# Tuning a minibinder against a Leuconostoc fallax protein

The target is an HTH crp-type domain-containing protein from Leuconostoc fallax.

Target sequence: MNVSEQLCVQLVPLFKQLGLASQRKIEQLVEYHYVKRGEMVFSPLMSQQMIMIKSGSIKIFQLSTDGQEQLLRVLSAGEYAGERWLFGQKNETLYAQARVDSEVCLIRYQNFNQLLLQYPSLSIQLLQLTIEKVNHLEQHRQILAISRVEARIAAYLMMLQQEQNQSDITMPYKLKELATYLGTTPETISRKLKLLERHQLVVRNHMHIKLLNIPALQEMYL

Starting binder sequence: SSSDDELRPLIAVNRILVRVLLEALRRAREERRRGGGDDDDEDDEHYDKLLKQARRSVRKLERFLQ

All structures here, and all effects on binding, are computed rather than measured.

## 1. Leu50His

Problem: What happens to binding when the binder carries Leu50His?

Solution: Binding is predicted to stay level. On the binder's second helix, histidine rests against target Ile124 just as leucine does, suggesting that this spot tolerates a more polar side chain. The starting design remains the template, the base for further swaps.

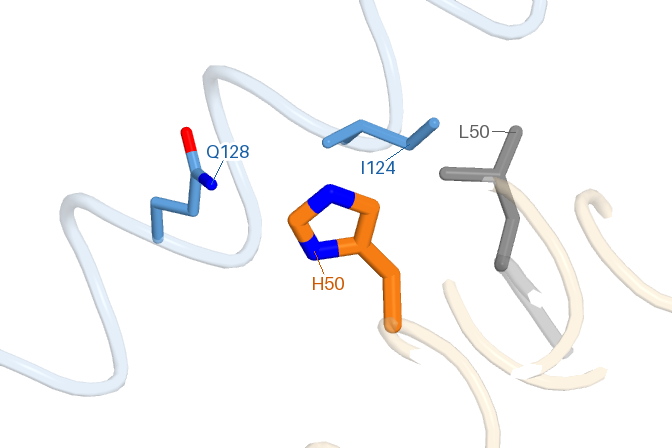
Leu50His near target Ile124 and Gln128, with the old side chain gray, the new one orange and target residues blue. The close-ups each come from a single predicted structure, whose polar contacts are dashed; the description keeps to bonds found in a majority of the models.

## 2. Leu7Ile + Phe64His

Problem: In what direction, if any, would Leu7Ile + Phe64His move binding?

Solution: It is expected to stay put. On the binder's first helix, Ile7 keeps leucine's contact with target Leu137 but drops Val134. On the second, Phe64 leans on target Glu138, whereas histidine finds no lasting partner. The lost contacts seem dispensable, and the template is unchanged.

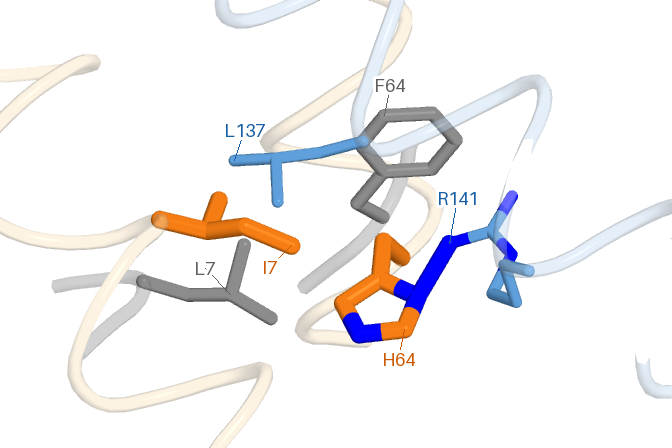
Leu7Ile + Phe64His near target Leu137 and Arg141, with the old binder laid onto the new pose.

## 3. Leu7Ile + Val13Ile + Leu50His

Problem: Does Leu7Ile + Val13Ile + Leu50His disrupt association with the target?

Solution: No, predicted association improves. Ile7 again keeps only target Leu137, and His50 stays on target Ile124. Position 13, in the first helix, meets target Phe87 before and after. Isoleucine's extra carbon may cover that ring better, though this swap is not tested alone. The variant becomes the template.

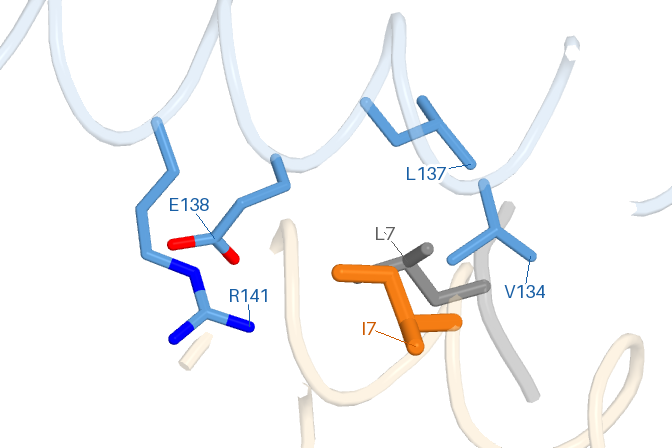
Leu7Ile beside target Val134, Leu137, Glu138 and Arg141.

## 4. Ser3Ile + Ile13Phe + Val20Ile

Problem: How does binding respond to Ser3Ile + Ile13Phe + Val20Ile?

Solution: The prediction is stronger binding. Where Ser3 touches only target Arg141, isoleucine also reaches Leu137 and His140. Phe13 keeps target Phe87 and adds Glu83 and Arg84, while Ile20 retains valine's partners, target Leu116 and Leu117.

Elsewhere, binder Glu6 gains a salt bridge to target Arg84, and binder Asn14 loses its hydrogen bond to target Thr130. Larger nonpolar side chains along the first helix plausibly bury more surface. All three swaps enter the template.

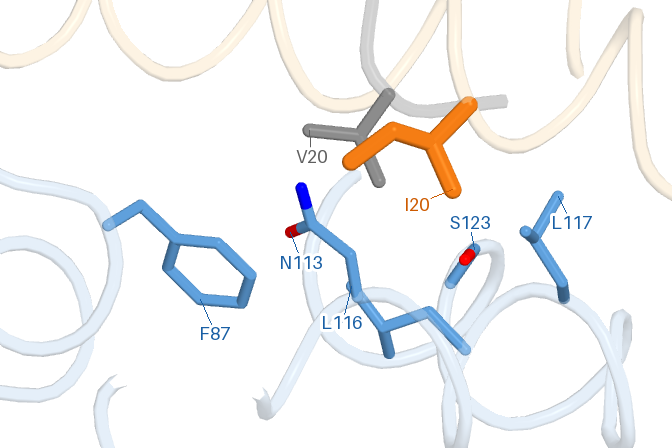
Val20Ile near target Phe87, Leu116 and Leu117.

## 5. Ile3Phe + Phe13Lys

Problem: Which way, if at all, would Ile3Phe + Phe13Lys shift binding?

Solution: Sharply downward, by prediction. The binder can no longer be placed reliably, so its new contacts are unknown. Lysine removes the ring beside target Phe87 and could bring positive charge near Arg84, while Phe3 may be too bulky for isoleucine's place by target Leu137, His140 and Arg141. Neither swap is kept.

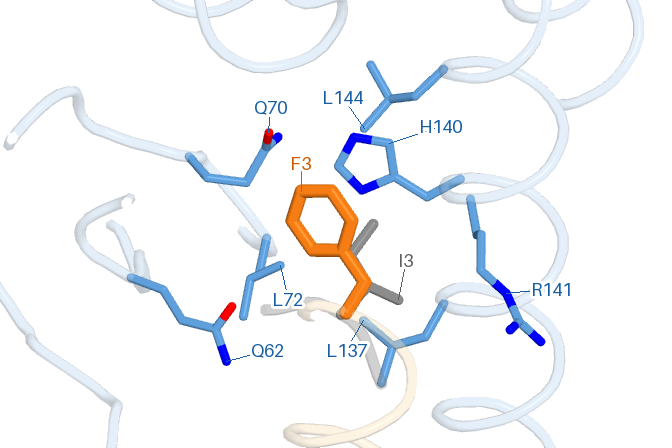
Ile3Phe near target Leu137, His140 and Arg141, with the variant laid onto the template's pose.

## 6. Asp4Tyr + Leu10Phe + Lys60Gly

Problem: Does Asp4Tyr + Leu10Phe + Lys60Gly interfere with association?

Solution: Yes, modelled association suffers badly, and no dependable arrangement emerges. In the template, Asp4 forms a salt bridge with target Arg141, which tyrosine cannot replace. Leu10 sits against target Thr130 and Val134, where a ring might not fit. Lys60 has no stable partner, but glycine could loosen its helix. The causes cannot be separated, and the template stands.

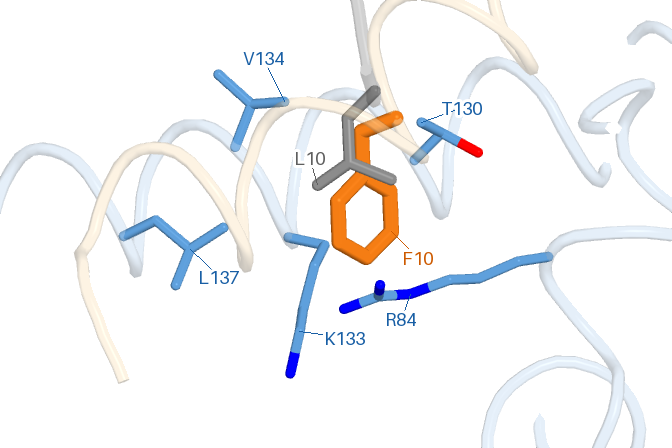
Leu10Phe near target Thr130, Lys133 and Val134.

## 7. Ser57Leu

Problem: What happens to binding with Ser57Leu?

Solution: Computed binding stays about level. Serine on the second helix touches target Ile131, and leucine extends to Leu127 and Gln128 as well. That looks like a good hydrophobic match, so the contacts do not explain the lack of gain. The template keeps serine.

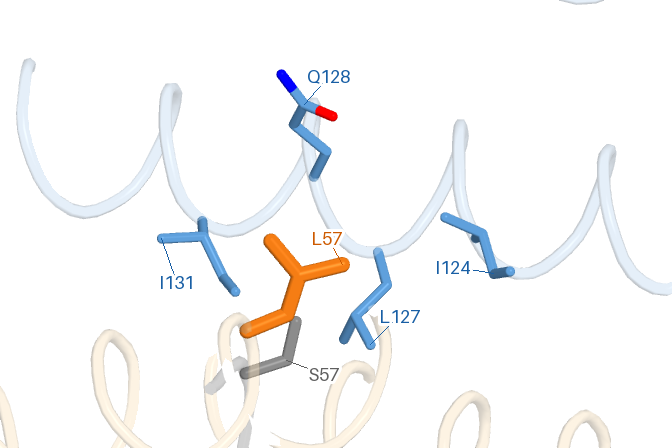
Ser57Leu beside target Ile124, Leu127, Gln128 and Ile131.

## 8. Ile7Leu + Leu10Asp + Phe13Tyr

Problem: In what direction, if any, would Ile7Leu + Leu10Asp + Phe13Tyr move binding?

Solution: Predicted binding falls steeply, leaving the binder's placement uncertain. Leu7 restores the starting residue near target Leu137, and Tyr13 adds a hydroxyl to the ring that meets target Phe87. Asp10 is the chemical suspect, since it could bury a charge where leucine covers target Thr130 and Val134, but it is not tested alone. The variant is set aside.

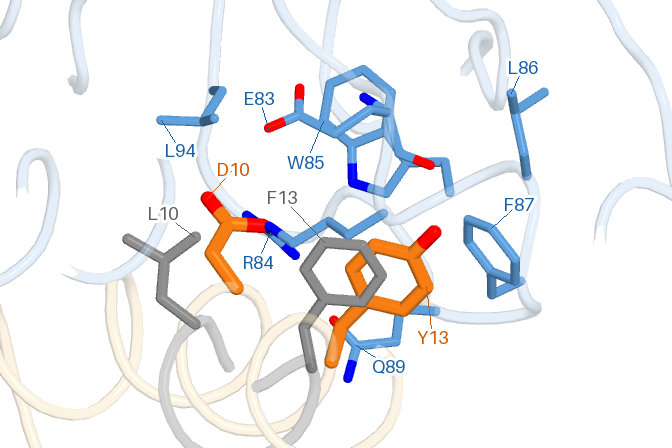
Phe13Tyr + Leu10Asp near target Glu83, Arg84 and Phe87, with the variant laid onto the template's pose.

## 9. Ile20Arg + Glu23Asp

Problem: Does Ile20Arg + Glu23Asp disrupt association?

Solution: Yes, association is expected to weaken. Ile20 covers target Leu116 and Leu117, and binder Glu23 also lies against Leu117. Neither replacement holds a contact, and binder Ala24 loses target Leu117 and Pro120. Charged arginine and the shorter aspartate apparently suit this greasy patch poorly. The template stays.

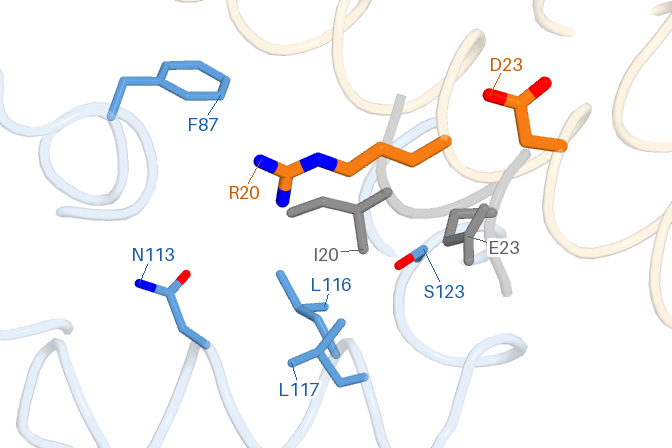
Ile20Arg + Glu23Asp near target Phe87, Leu116 and Leu117.

## 10. Asn14Gly

Problem: What becomes of binding when the binder carries Asn14Gly?

Solution: Binding is predicted to improve. Asparagine, midway along the first helix, presses on target Leu127 and Thr130, which glycine only grazes. Meanwhile binder Ile20 gains target Phe87, and binder Phe64 gains target Asn135. Glycine usually costs helix stability, but removing a polar group that has lost its hydrogen bond to the target may let the surfaces settle together. Gly14 joins the template.

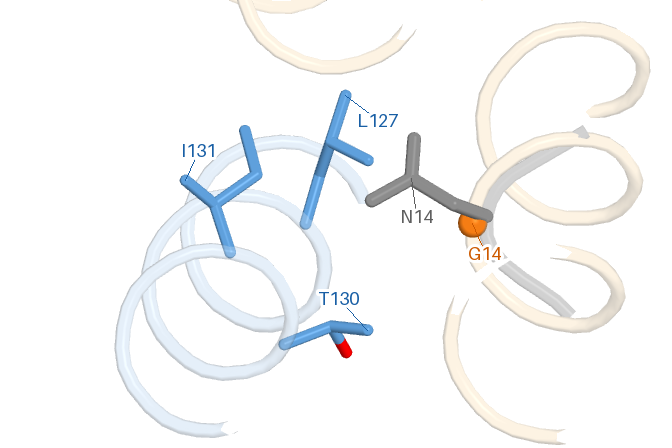
Asn14Gly beside target Leu127, Thr130 and Ile131.

## 11. Phe13Tyr + Ile20Phe

Problem: Which way, if at all, would Phe13Tyr + Ile20Phe move binding?

Solution: Downward, in the model. Tyr13 keeps target Glu83, Arg84 and Phe87 but loses Thr130. Phe20 stays on target Leu116 and Leu117 while trading Phe87 for Asn113. Binder Glu6 also loses its salt bridge to target Arg84, so the added bulk may nudge the first helix out of place. Neither swap is adopted.

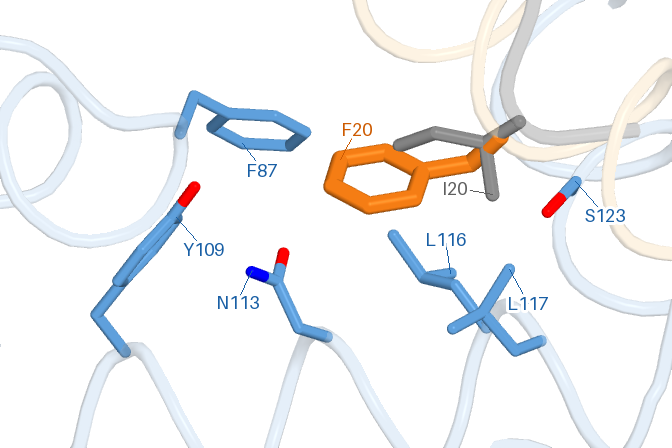
Ile20Phe near target Phe87, Asn113, Leu116 and Leu117.

## 12. Glu6Met + Leu10Ser + Ile20Thr

Problem: Does Glu6Met + Leu10Ser + Ile20Thr disturb association?

Solution: Yes, computed association weakens. Met6 keeps target Leu137 but gives up Leu72, Leu94 and the salt bridge to Arg84. Ser10 hardly reaches target Thr130, Lys133 and Val134, which leucine covers, and Thr20 loses target Phe87. Lost charge pairing and thinner nonpolar packing may both contribute. The template is unchanged.

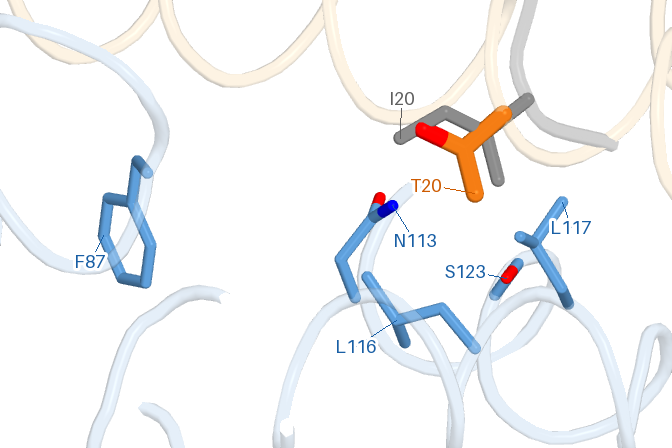
Ile20Thr near target Phe87, Leu116 and Leu117.

## 13. Ser57Leu + Lys60Glu

Problem: What happens to binding with Ser57Leu + Lys60Glu?

Solution: Binding is expected to strengthen. Ser57 now touches only target Leu127, whereas leucine spans Ile124, Leu127, Gln128 and Ile131, a largely hydrophobic stretch of helix. Position 60 meets target Ile131 with either charge. Ser57Leu alone is neutral in variant 7, so the gain could reflect Glu60, the pairing, or the presence of Gly14. Both swaps carry forward.

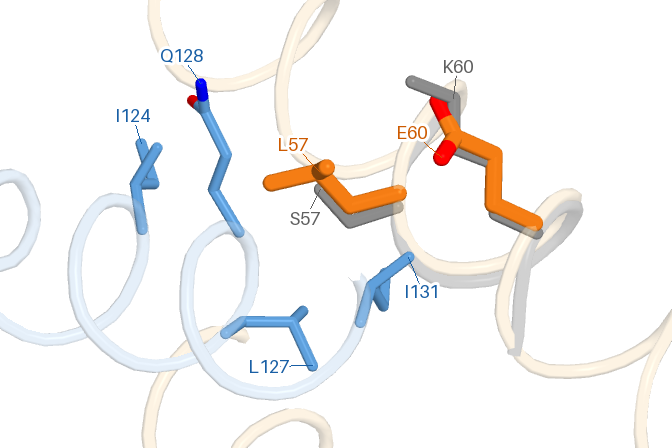
Ser57Leu + Lys60Glu beside target Ile124, Leu127, Gln128 and Ile131.

## 14. His50Trp + Phe64Leu

Problem: In what direction, if any, would His50Trp + Phe64Leu move binding?

Solution: Upward, by prediction. Trp50 keeps histidine's contact with target Ile124 and exchanges Ser121 for Pro120. Leu64 retains target Ile131 and Val134 while shedding Asn135 and Glu138. Both positions now meet only nonpolar partners, which may matter more than a broad reach. The pair enters the template.

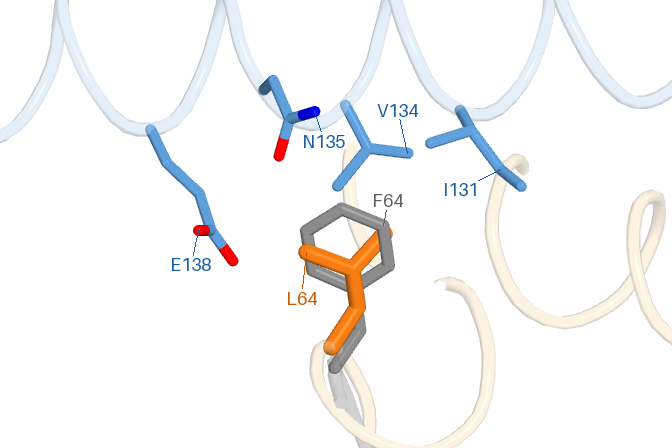
Phe64Leu beside target Ile131, Val134, Asn135 and Glu138.

## 15. Leu57Arg

Problem: Does Leu57Arg disrupt association?

Solution: Yes, modelled association declines. Arginine keeps target Leu127, Gln128 and Ile131 and even hydrogen bonds to Gln128, but loses Ile124. Binder Pro9 also loses its backbone hydrogen bond to target Gln89. The new bond probably cannot repay the cost of placing a charge on a mostly nonpolar surface. Leucine stays.

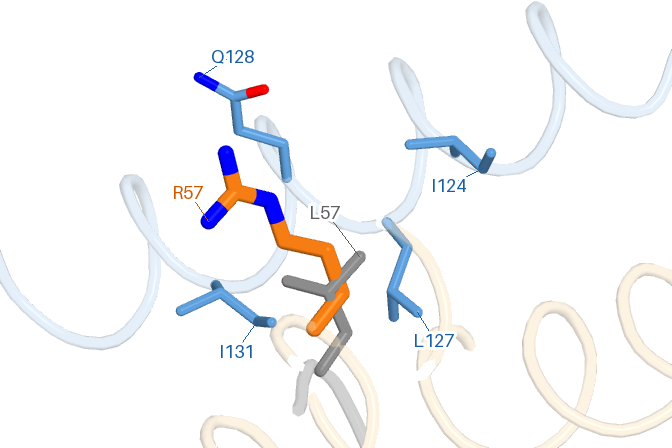
Leu57Arg beside target Ile124, Leu127, Gln128 and Ile131.

## 16. Ile7Asn + Leu17Tyr

Problem: How does binding respond to Ile7Asn + Leu17Tyr?

Solution: Predicted binding deteriorates severely, with no trustworthy bound position. In the template, Ile7 lies against target Leu137 and Glu138, and binder Leu17 against target Leu126 and Leu127. Asparagine may be too polar for the first site, or tyrosine too large for the second. Both swaps are dropped.

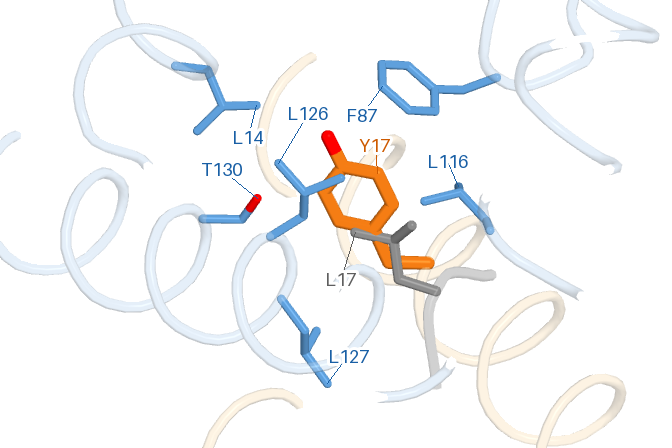
Leu17Tyr near target Phe87, Leu116, Leu126 and Leu127.

## 17. Ser1Thr + Val18Met + Gln53Tyr

Problem: Which way, if at all, would Ser1Thr + Val18Met + Gln53Tyr shift binding?

Solution: The computed shift is downward. At the binder's tip, Thr1 loses serine's faint brush with target Gln62 through Thr65. Met18 loses valine's contact with target Leu127. Tyr53, on the second helix, keeps target Ile124 and adds a hydrogen bond to Gln128. The lost packing may outweigh that bond, and the template stands.

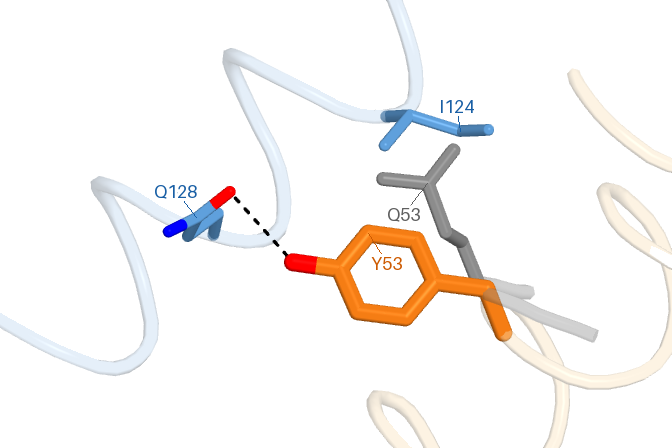
Gln53Tyr beside target Ile124 and Gln128.

## 18. His46Glu

Problem: Does His46Glu interfere with association?

Solution: No, association is predicted to be essentially unaffected. Neither side chain at this second-helix position keeps in touch with the target, which likely explains the indifference to charge. The template keeps histidine.

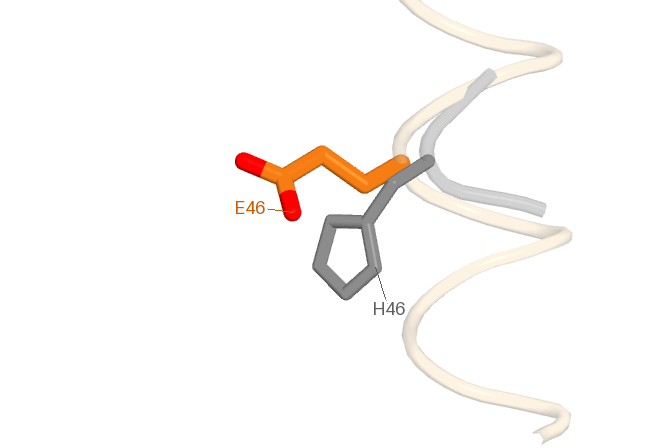
His46Glu, with no target residue close enough to be drawn.

## What this target wants from a binder

The best design is variant 14, predicted to bind far better than the start, with a confidently modelled interface. It carries Ser3Ile + Leu7Ile + Val13Phe + Asn14Gly + Val20Ile + Leu50Trp + Ser57Leu + Lys60Glu + Phe64Leu.

Final binder sequence: SSIDDEIRPLIAFGRILVRILLEALRRAREERRRGGGDDDDEDDEHYDKWLKQARRLVRELERLLQ

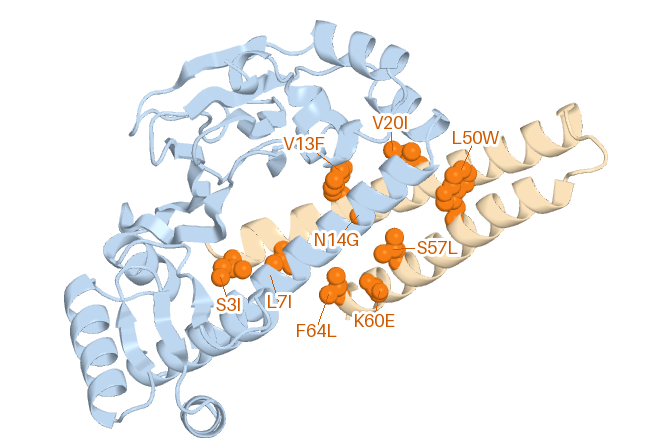
The final complex, with the target pale blue, the binder pale orange and side chains that differ from the start as orange spheres.

The predictions favor a closely fitted hydrophobic face on the binder's first helix. Ile3 and Ile7 meet target Leu137, Leu10 covers target Thr130 and Val134, Phe13 joins target Phe87, Leu17 meets target Leu126 and Leu127, and Ile20 covers target Leu116 and Leu117. At position 14, glycine is preferred to asparagine. Acidic residues flank this face, with binder Asp4 and Glu6 pairing with target Arg141 and Arg84.

On the second helix, the favored side chains are also nonpolar: Trp50 by target Pro120 and Ile124, Leu57 across target Ile124 to Ile131, and Leu64 by target Ile131 and Val134. Most of these residues arrive in combinations, so their individual shares are uncertain.

The predictions disfavor arginine at binder position 57, despite its hydrogen bond. They also disfavor variants with charged or polar replacements at 7, 10, 13 or 20, or aromatic rings at 3, 10, 17 or 20, although those swaps are tested only alongside others. Overall, they favor nonpolar side chains sized to their sites, with salt bridges preserved at the edge.